The target was a GNAT family acetyltransferase from Elizabethkingia.

Target sequence: MSIEYHNILPNESRAYRMIRLESLKEFPEAFSANYEESVKIEKLRLEEDIETQMSERFVTGVFIDNELSGICAFVNLGNNTGNILQMYVRKGFLKIQFTIISVQVQGALGEVE

Starting minibinder sequence: MSEEIKEALALAKLLIYVLKNIRKLFPSKDNEVKFKPKGGPGAMDIGITIHKPPSKDGRRLDEVIEQLEKAVEEAEQ

This is the structural model for those sequences.
């Protein structure tokens, strides 16, 4: 089993679209965008950004056996501000993922078990 | 190690990778991050806002990366 990380390349933009739409369908309460409207959009914003190699708005993927299996996006908003969003890993491990990441990211207030 | 834990570690490493790329875009050593989880437990969208000026609620970007790397190392043992 190979696990590899890279920013999604232009020839991988369709794979990004498919996994992004999957995340919206599987977890509609987790994201501001919704599946029913997003599937009608000819090209999603970050799908276009991937194809044009936008450096300040990008999506990083995790590839398992060369298959795009997770995404995490960054959007620069200007004024040294940006957002991390669209974080998703395929399959039903989300509950475990939130627990681990939430605890570790909050570590500046002290470690949480 | 279970398949579920391996995939959770993959997500943490994905986040580390993204944070390191953000550090390149914002090279100041004083950059901080604030975490604004959306949707609560079970949510797939974790909003993290990078702030230029230090704040009381912020964490230094370098420290967040180091803490995440340490947590990943410990989980892999």
């Amino acid at each position: 089993m190979s696990i590899e990380y890279h920013n999604i390349l232009p020839n991988e933009s369709r794979a990004y679209r498919m996994i992004r739409l999957e995340s919206l369908k599987e977890f509609p309460e987790a994201f501001s965008a919704n599946y029913e409207e997003s599937v009608k959009i000819e090209k999603l914003r970050l799908e276009e950004d991937i194809e044009t190699q936008m450096s300040e708005r990008f999506v990083t993927g995790v590839f398992i056996d060369n298959e795009l299996s997770g995404i995490c996006a960054f959007v620069n908003l200007g004024n040294n501000t940006g957002n991390i969003l669209q974080m998703y890993v395929r399959k039903g491990f989300l509950k475990i993922q939130f627990t681990i990441i939430s605890v570790q990211v909050q570590g500046a207030l002290g470690e949480v078990e | 190690m279970s398949e579920e834990i391996k995939e959770a570690l993959a997500l943490a490493k994905l986040l580390i990778y993204v944070l390191k790329n953000i550090r390149k875009l914002f090279p100041s050593k004083d950059n901080e991050v604030k975490f604004k989880p959306k949707g609560g437990p079970g949510a797939m969208d974790i909003g993290i806002t990078i702030h230029k000026p230090p704040s009381k609620d912020g964490r230094r970007l370098d420290e967040v990366i180091e803490q995440l790397e340490k947590a990943v190392e410990e989980a892999e043992q």

All structures and binding outcomes here were predicted by computer, and none was measured in the lab.

## V18N

The binder's V18, on helix 1, rested against target residues T60, C72 and I84. With V18N, predicted affinity was higher, and the mutant became the incumbent, the design on which further changes were made. The asparagine stayed beside T60 and C72, hydrogen bonding to the former and to the backbone of the latter. A polar group able to reach that strand's backbone probably suited the site better than a purely greasy one.

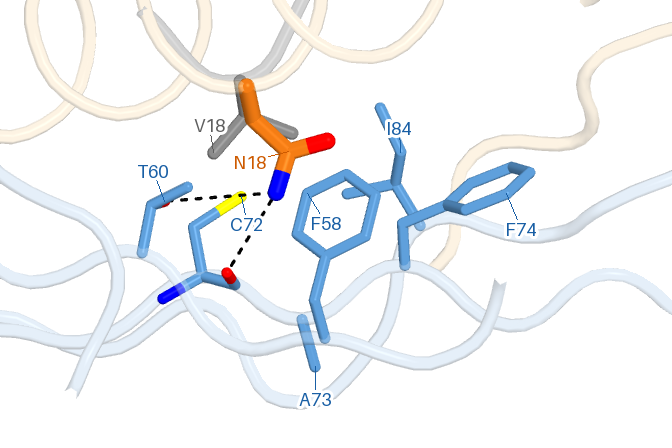
V18N, with the old side chain in gray, the new one in orange, and target residues including T60, C72 and I84 in blue. Only one of the repeated predictions is pictured each time, with dashes for its possible hydrogen bonds; the description keeps to bonds found in a majority of the models.

## L14F+L15S

L14F+L15S altered neighbors on helix 1. L14 nestled among the target's Y5, T60 to V62 and G70 to C72, while L15 met its I84 and M87. The mutant came out far behind in the prediction, with no reliable placement on the target. Phenylalanine may have been too bulky, or serine may have sacrificed hydrophobic contact, but their effects could not be separated.

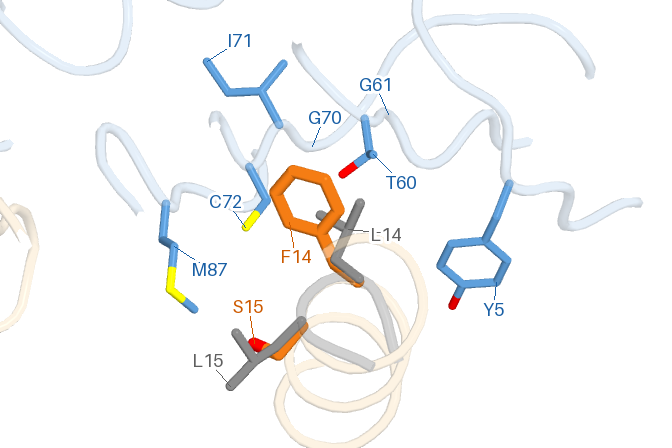
L14F+L15S overlaid on the earlier pose, with target residues including Y5, T60, I71 and M87.

## I48H

I48H replaced a residue on binder strand 2 that touched the target's F74 and I84 and paired backbone to backbone with its G82. Predicted affinity was lower. The histidine found no lasting partner, the binder shifted, and the flanking backbone hydrogen bonds to target I84 and N80 disappeared. Isoleucine, hydrophobic and at home in strands, likely helped keep this pairing aligned.

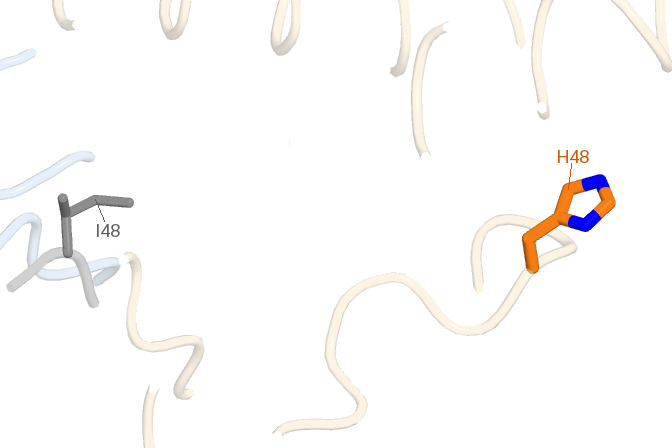
I48H, with the old binder overlaid on the new pose.

## L14Y

L14Y changed only the binder leucine that lay over the target's G61 and G70, between side chains such as Y5 and I71. Predicted affinity was much lower, and no convincing complex emerged. Glycines leave room on a strand's surface, and this hollow apparently fitted leucine but not a long, rigid aromatic group.

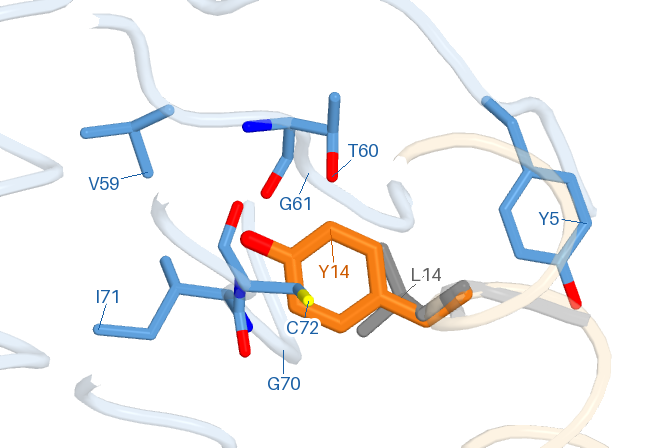
L14Y overlaid on the earlier pose, with target residues including Y5, G61, G70 and I71.

## A10K

On helix 1, A10 only grazed the target's Y5 and V89. A10K came out ahead in the prediction and joined V18N in the incumbent. The lysine reached target I64, and the binder's L11 regained a contact with target Q97. Lysine's long hydrocarbon stem probably bridged a gap that alanine could not.

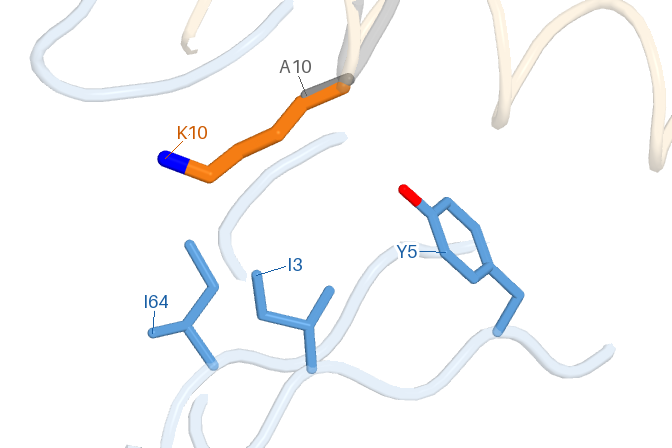
A10K near target I3, Y5 and I64, with the old binder overlaid on the new pose.

## Y17L+T49N

Y17L+T49N combined changes on helix 1 and strand 2. Y17 leaned on the target's Y5, H6 and T60, whereas T49 just brushed its N80. Predicted affinity was higher, and both changes were carried forward.

L17 kept the tyrosine's partners, and N49 lightly touched target N80 and T81. Nearby, the binder's L14 gained a backbone hydrogen bond to T60 as N18 lost its own bond to that residue, and K10 and L11 picked up target V89 and Y88, respectively. The smaller leucine may have let the helix settle differently, though neither change was tested alone.

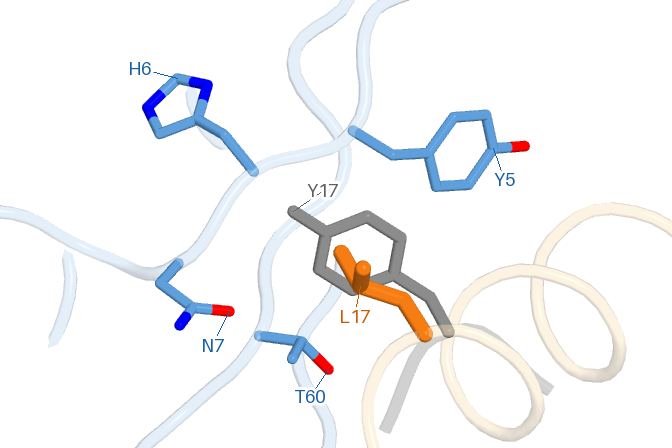
Y17L beside target Y5, H6, N7 and T60.

## L19F

L19F enlarged a helix 1 residue that touched the target's I84. Predicted affinity was about the same, so the incumbent stayed. Phenylalanine met the same isoleucine, suggesting that there was room for the ring but little for it to gain.

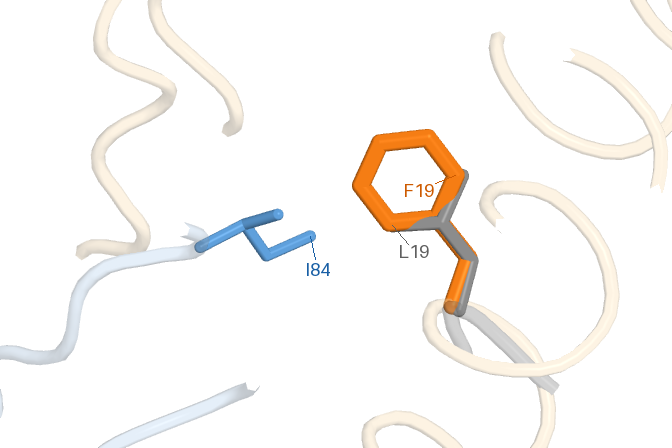
L19F beside target I84.

## A75V

A75, on binder helix 2, had no consistent contact with the target. A75V came out roughly level in the prediction and was not kept. Valine only skimmed target Q104, probably too far toward the edge of the interface to matter.

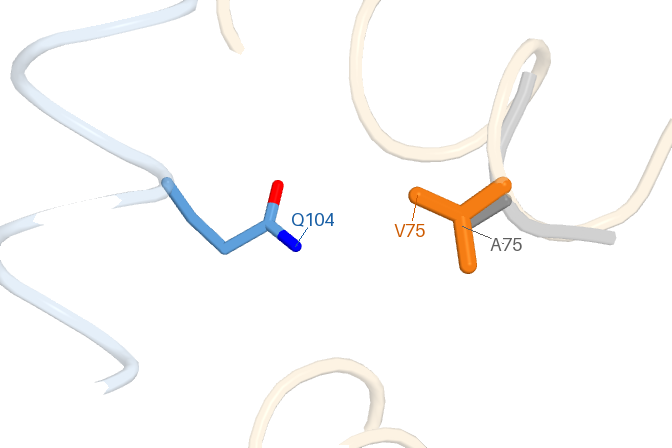
A75V near target Q104.

## L11K

L11K put a charge on helix 1 where leucine had sat among the target's M87, Y88, V89 and Q97. This mutant came out behind in the prediction. The lysine hydrogen bonded to target Q97 and the L94 backbone but gave up Y88, and the binder's I46 lost touch with M87. The new bonds may not have repaid the cost of placing a charge in a largely hydrophobic patch.

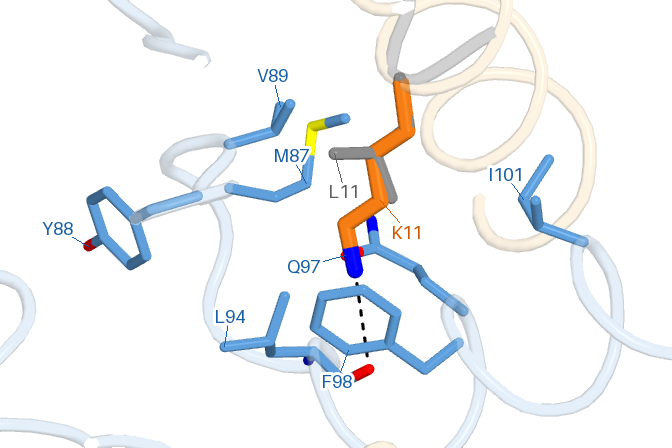
L11K among target residues including M87, Y88, V89, L94 and Q97.

## N18W

The binder's N18 lay against target T60 and C72 and still hydrogen bonded to the C72 backbone. With N18W, predicted affinity was far lower. The binder no longer had a well-defined position, most likely because tryptophan was too large for the space between the helix and the target's strands.

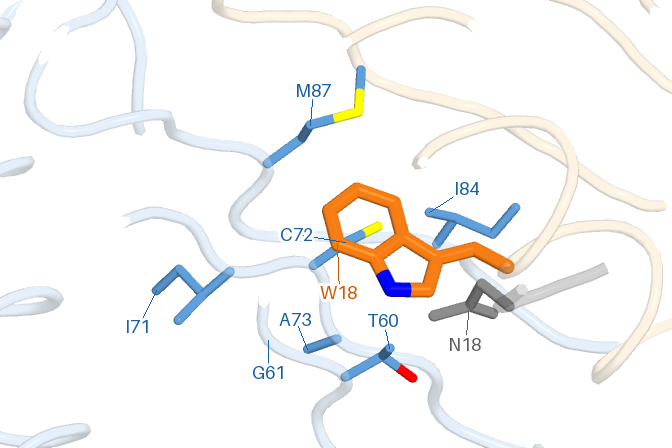
N18W with target residues including T60, C72, I84 and M87.

## L17R+N21D

L17R+N21D placed opposite charges a turn apart on helix 1. L17 had covered the target's Y5, H6 and T60, while N21 hydrogen bonded to its N7 and touched its F58. The pair came out far behind in the prediction, and the binding arrangement became uncertain. Losing leucine's hydrophobic cover, disturbing the bond to N7, or both could have been responsible.

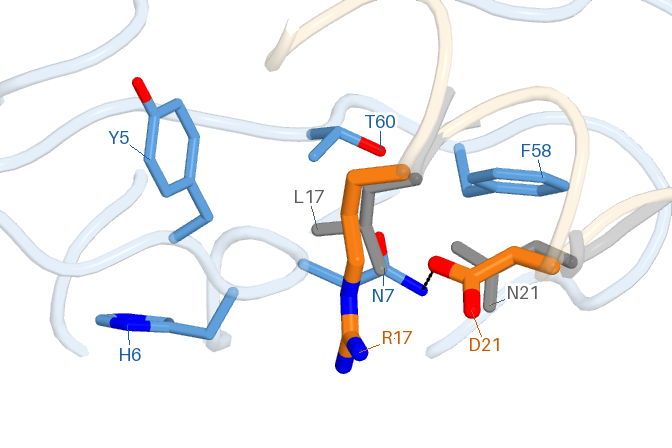
L17R+N21D with target Y5, H6, N7, F58 and T60.

## F35L

F35L shrank a residue on binder strand 1 that rested on the target's V105. Predicted affinity was lower. The leucine touched target L109 instead, and although some contacts formed elsewhere, the binder's L19 and I46 lost target I84 and its F26 lost target F74. The ring may have braced the surrounding interface as well as covering V105.

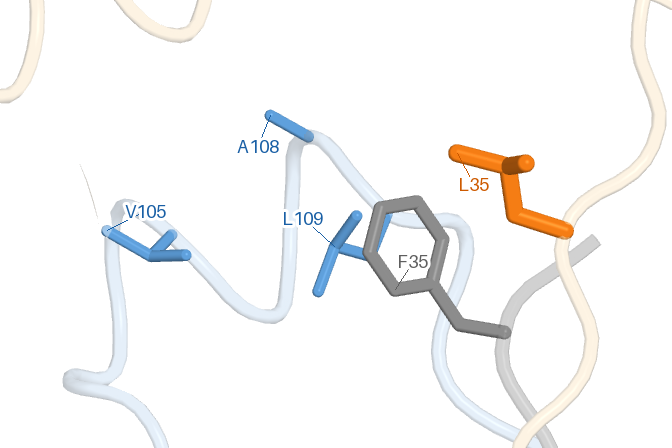
F35L near target V105, A108 and L109.

## L25A

Near the end of helix 1, L25 lay against the target's E56. L25A came out behind in the prediction. Alanine made only glancing contact with target S55, while neighboring binder residues picked up target E56 and F58. Those contacts apparently did not replace leucine's reach toward this loop.

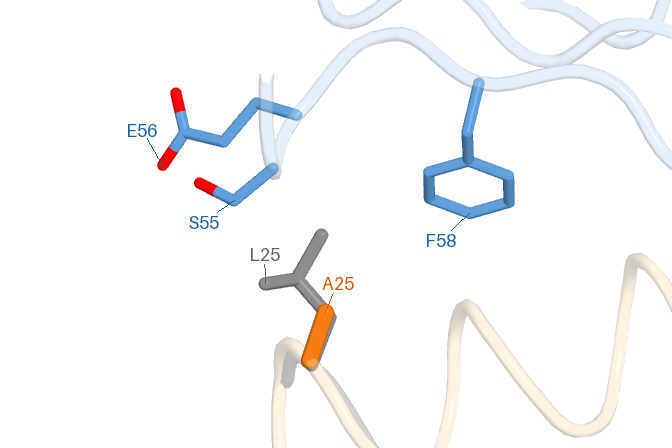
L25A near target S55, E56 and F58.

## G42F

G42F added a ring to a binder loop where glycine had scarcely reached the target's F98. Predicted affinity was much lower. The phenylalanine contacted target A30, F31, L94 and F98, but the binder's L19, F26 and I46 lost their respective contacts with target I84, F74 and M87. The loop may have needed glycine's flexibility or small size, so that a local gain came at the expense of the wider fit.

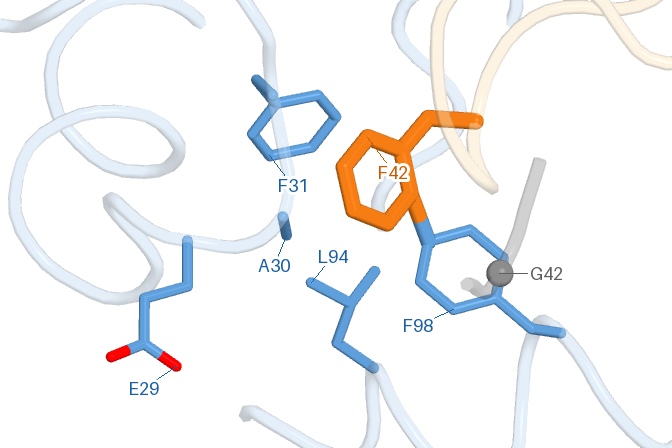
G42F near target A30, F31, L94 and F98, with the old binder overlaid on the new pose.

## R59E

R59E reversed the charge of a binder loop residue that lay along the target's L109 and hydrogen bonded to its backbone. In the prediction, the mutant came out behind. Glutamate held no stable contact, plausibly because it is shorter than arginine and cannot donate a hydrogen bond to a backbone carbonyl.

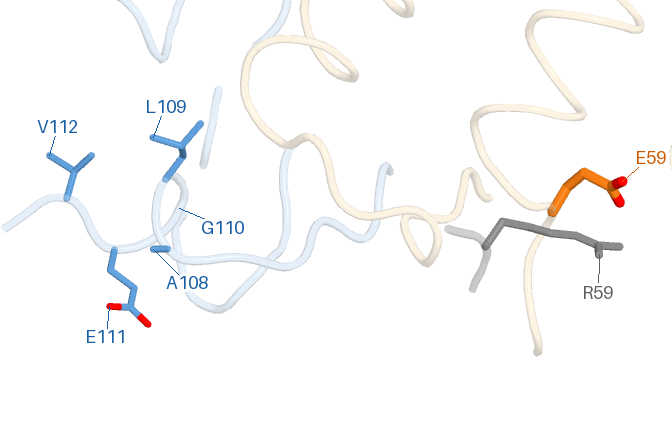
R59E beside the target stretch from A108 to V112.

## I22M

I22, on helix 1, spanned the target's F74 and I84. Predicted affinity was lower for I22M. Methionine kept F74 but lost I84, suggesting that compact, branched isoleucine filled this spot better than a flexible chain of similar hydrophobicity.

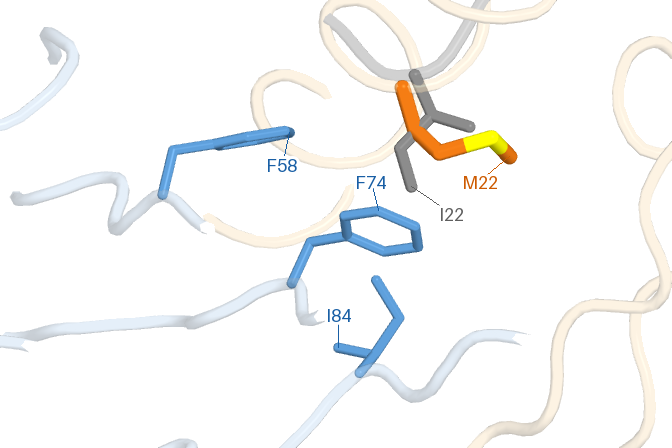
I22M with target F58, F74 and I84.

## N18S

N18S shortened the binder asparagine that touched target T60 and bonded to the C72 backbone. The mutant came out behind in the prediction. Serine made only faint contacts and lacked that hydrogen bond. Taken with valine and tryptophan, this implied that the site favored a polar group at just the right length.

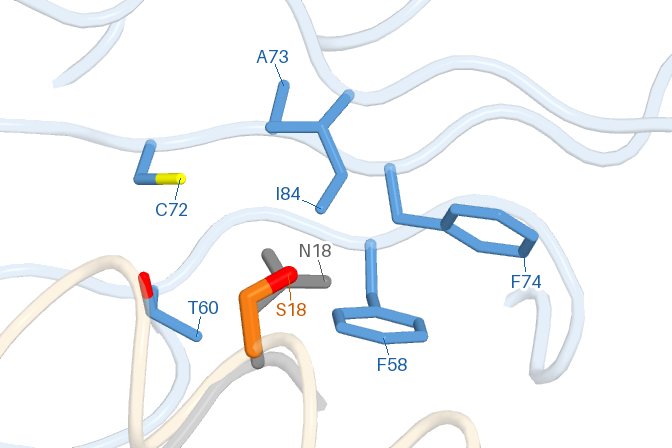
N18S with target residues including T60, C72 and F74.

## L14H+A71T

L14H+A71T changed both binder helices. L14 occupied the hollow over target G61 and G70, while A71 had no persistent target contact in the incumbent. Predicted affinity was far lower, and the binder could not be placed with confidence. Histidine was the likelier cause, since the other mutants with a ring at position 14 fared similarly, but a contribution from A71T could not be excluded.

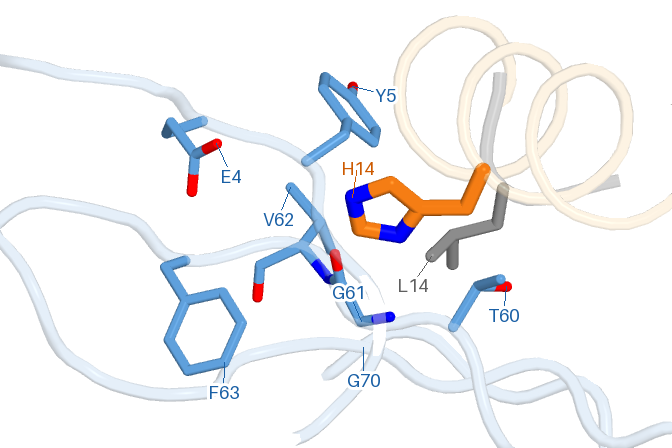
L14H overlaid on the earlier pose, with target residues including Y5, T60, G61 and G70.

## The design and its interface

The best design in the series carried A10K+Y17L+V18N+T49N. It came out far ahead of the start in the prediction, with a confidently modelled interface.

Final sequence: MSEEIKEALKLAKLLILNLKNIRKLFPSKDNEVKFKPKGGPGAMDIGINIHKPPSKDGRRLDEVIEQLEKAVEEAEQ

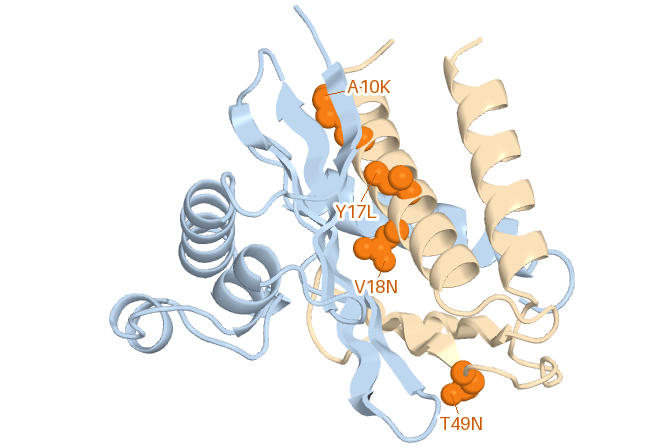
The final complex, with the target in pale blue, the binder in pale orange and the side chains that differ from the start as orange spheres.

The predictions favored a binder whose helix 1 fitted closely against the target's strands. That meant leucine at binder position 14, over target G61 and G70, and asparagine at 18, reaching the C72 backbone. Around them, the preferred binder residues were lysine at 10, leucine at 11 and 25, and isoleucine at 22. Leucine at 17 and asparagine at 21 also looked suitable, though they were varied only in paired changes.

Beyond the helix, the predictions favored isoleucine at 48, within the binder stretch that paired with the target backbone at N80, G82 and I84. They also favored phenylalanine at 35 against target V105, glycine at 42, and arginine at 59 bonding to target L109. Binder positions 19 and 75 tolerated larger hydrophobic residues without benefit.

For predicted affinity, the changes to avoid were rings at binder positions 14, 18 and 42, smaller side chains at 18, 25 and 35, lysine at 11, methionine at 22, histidine at 48, glutamate at 59, and the charged pair at 17 and 21.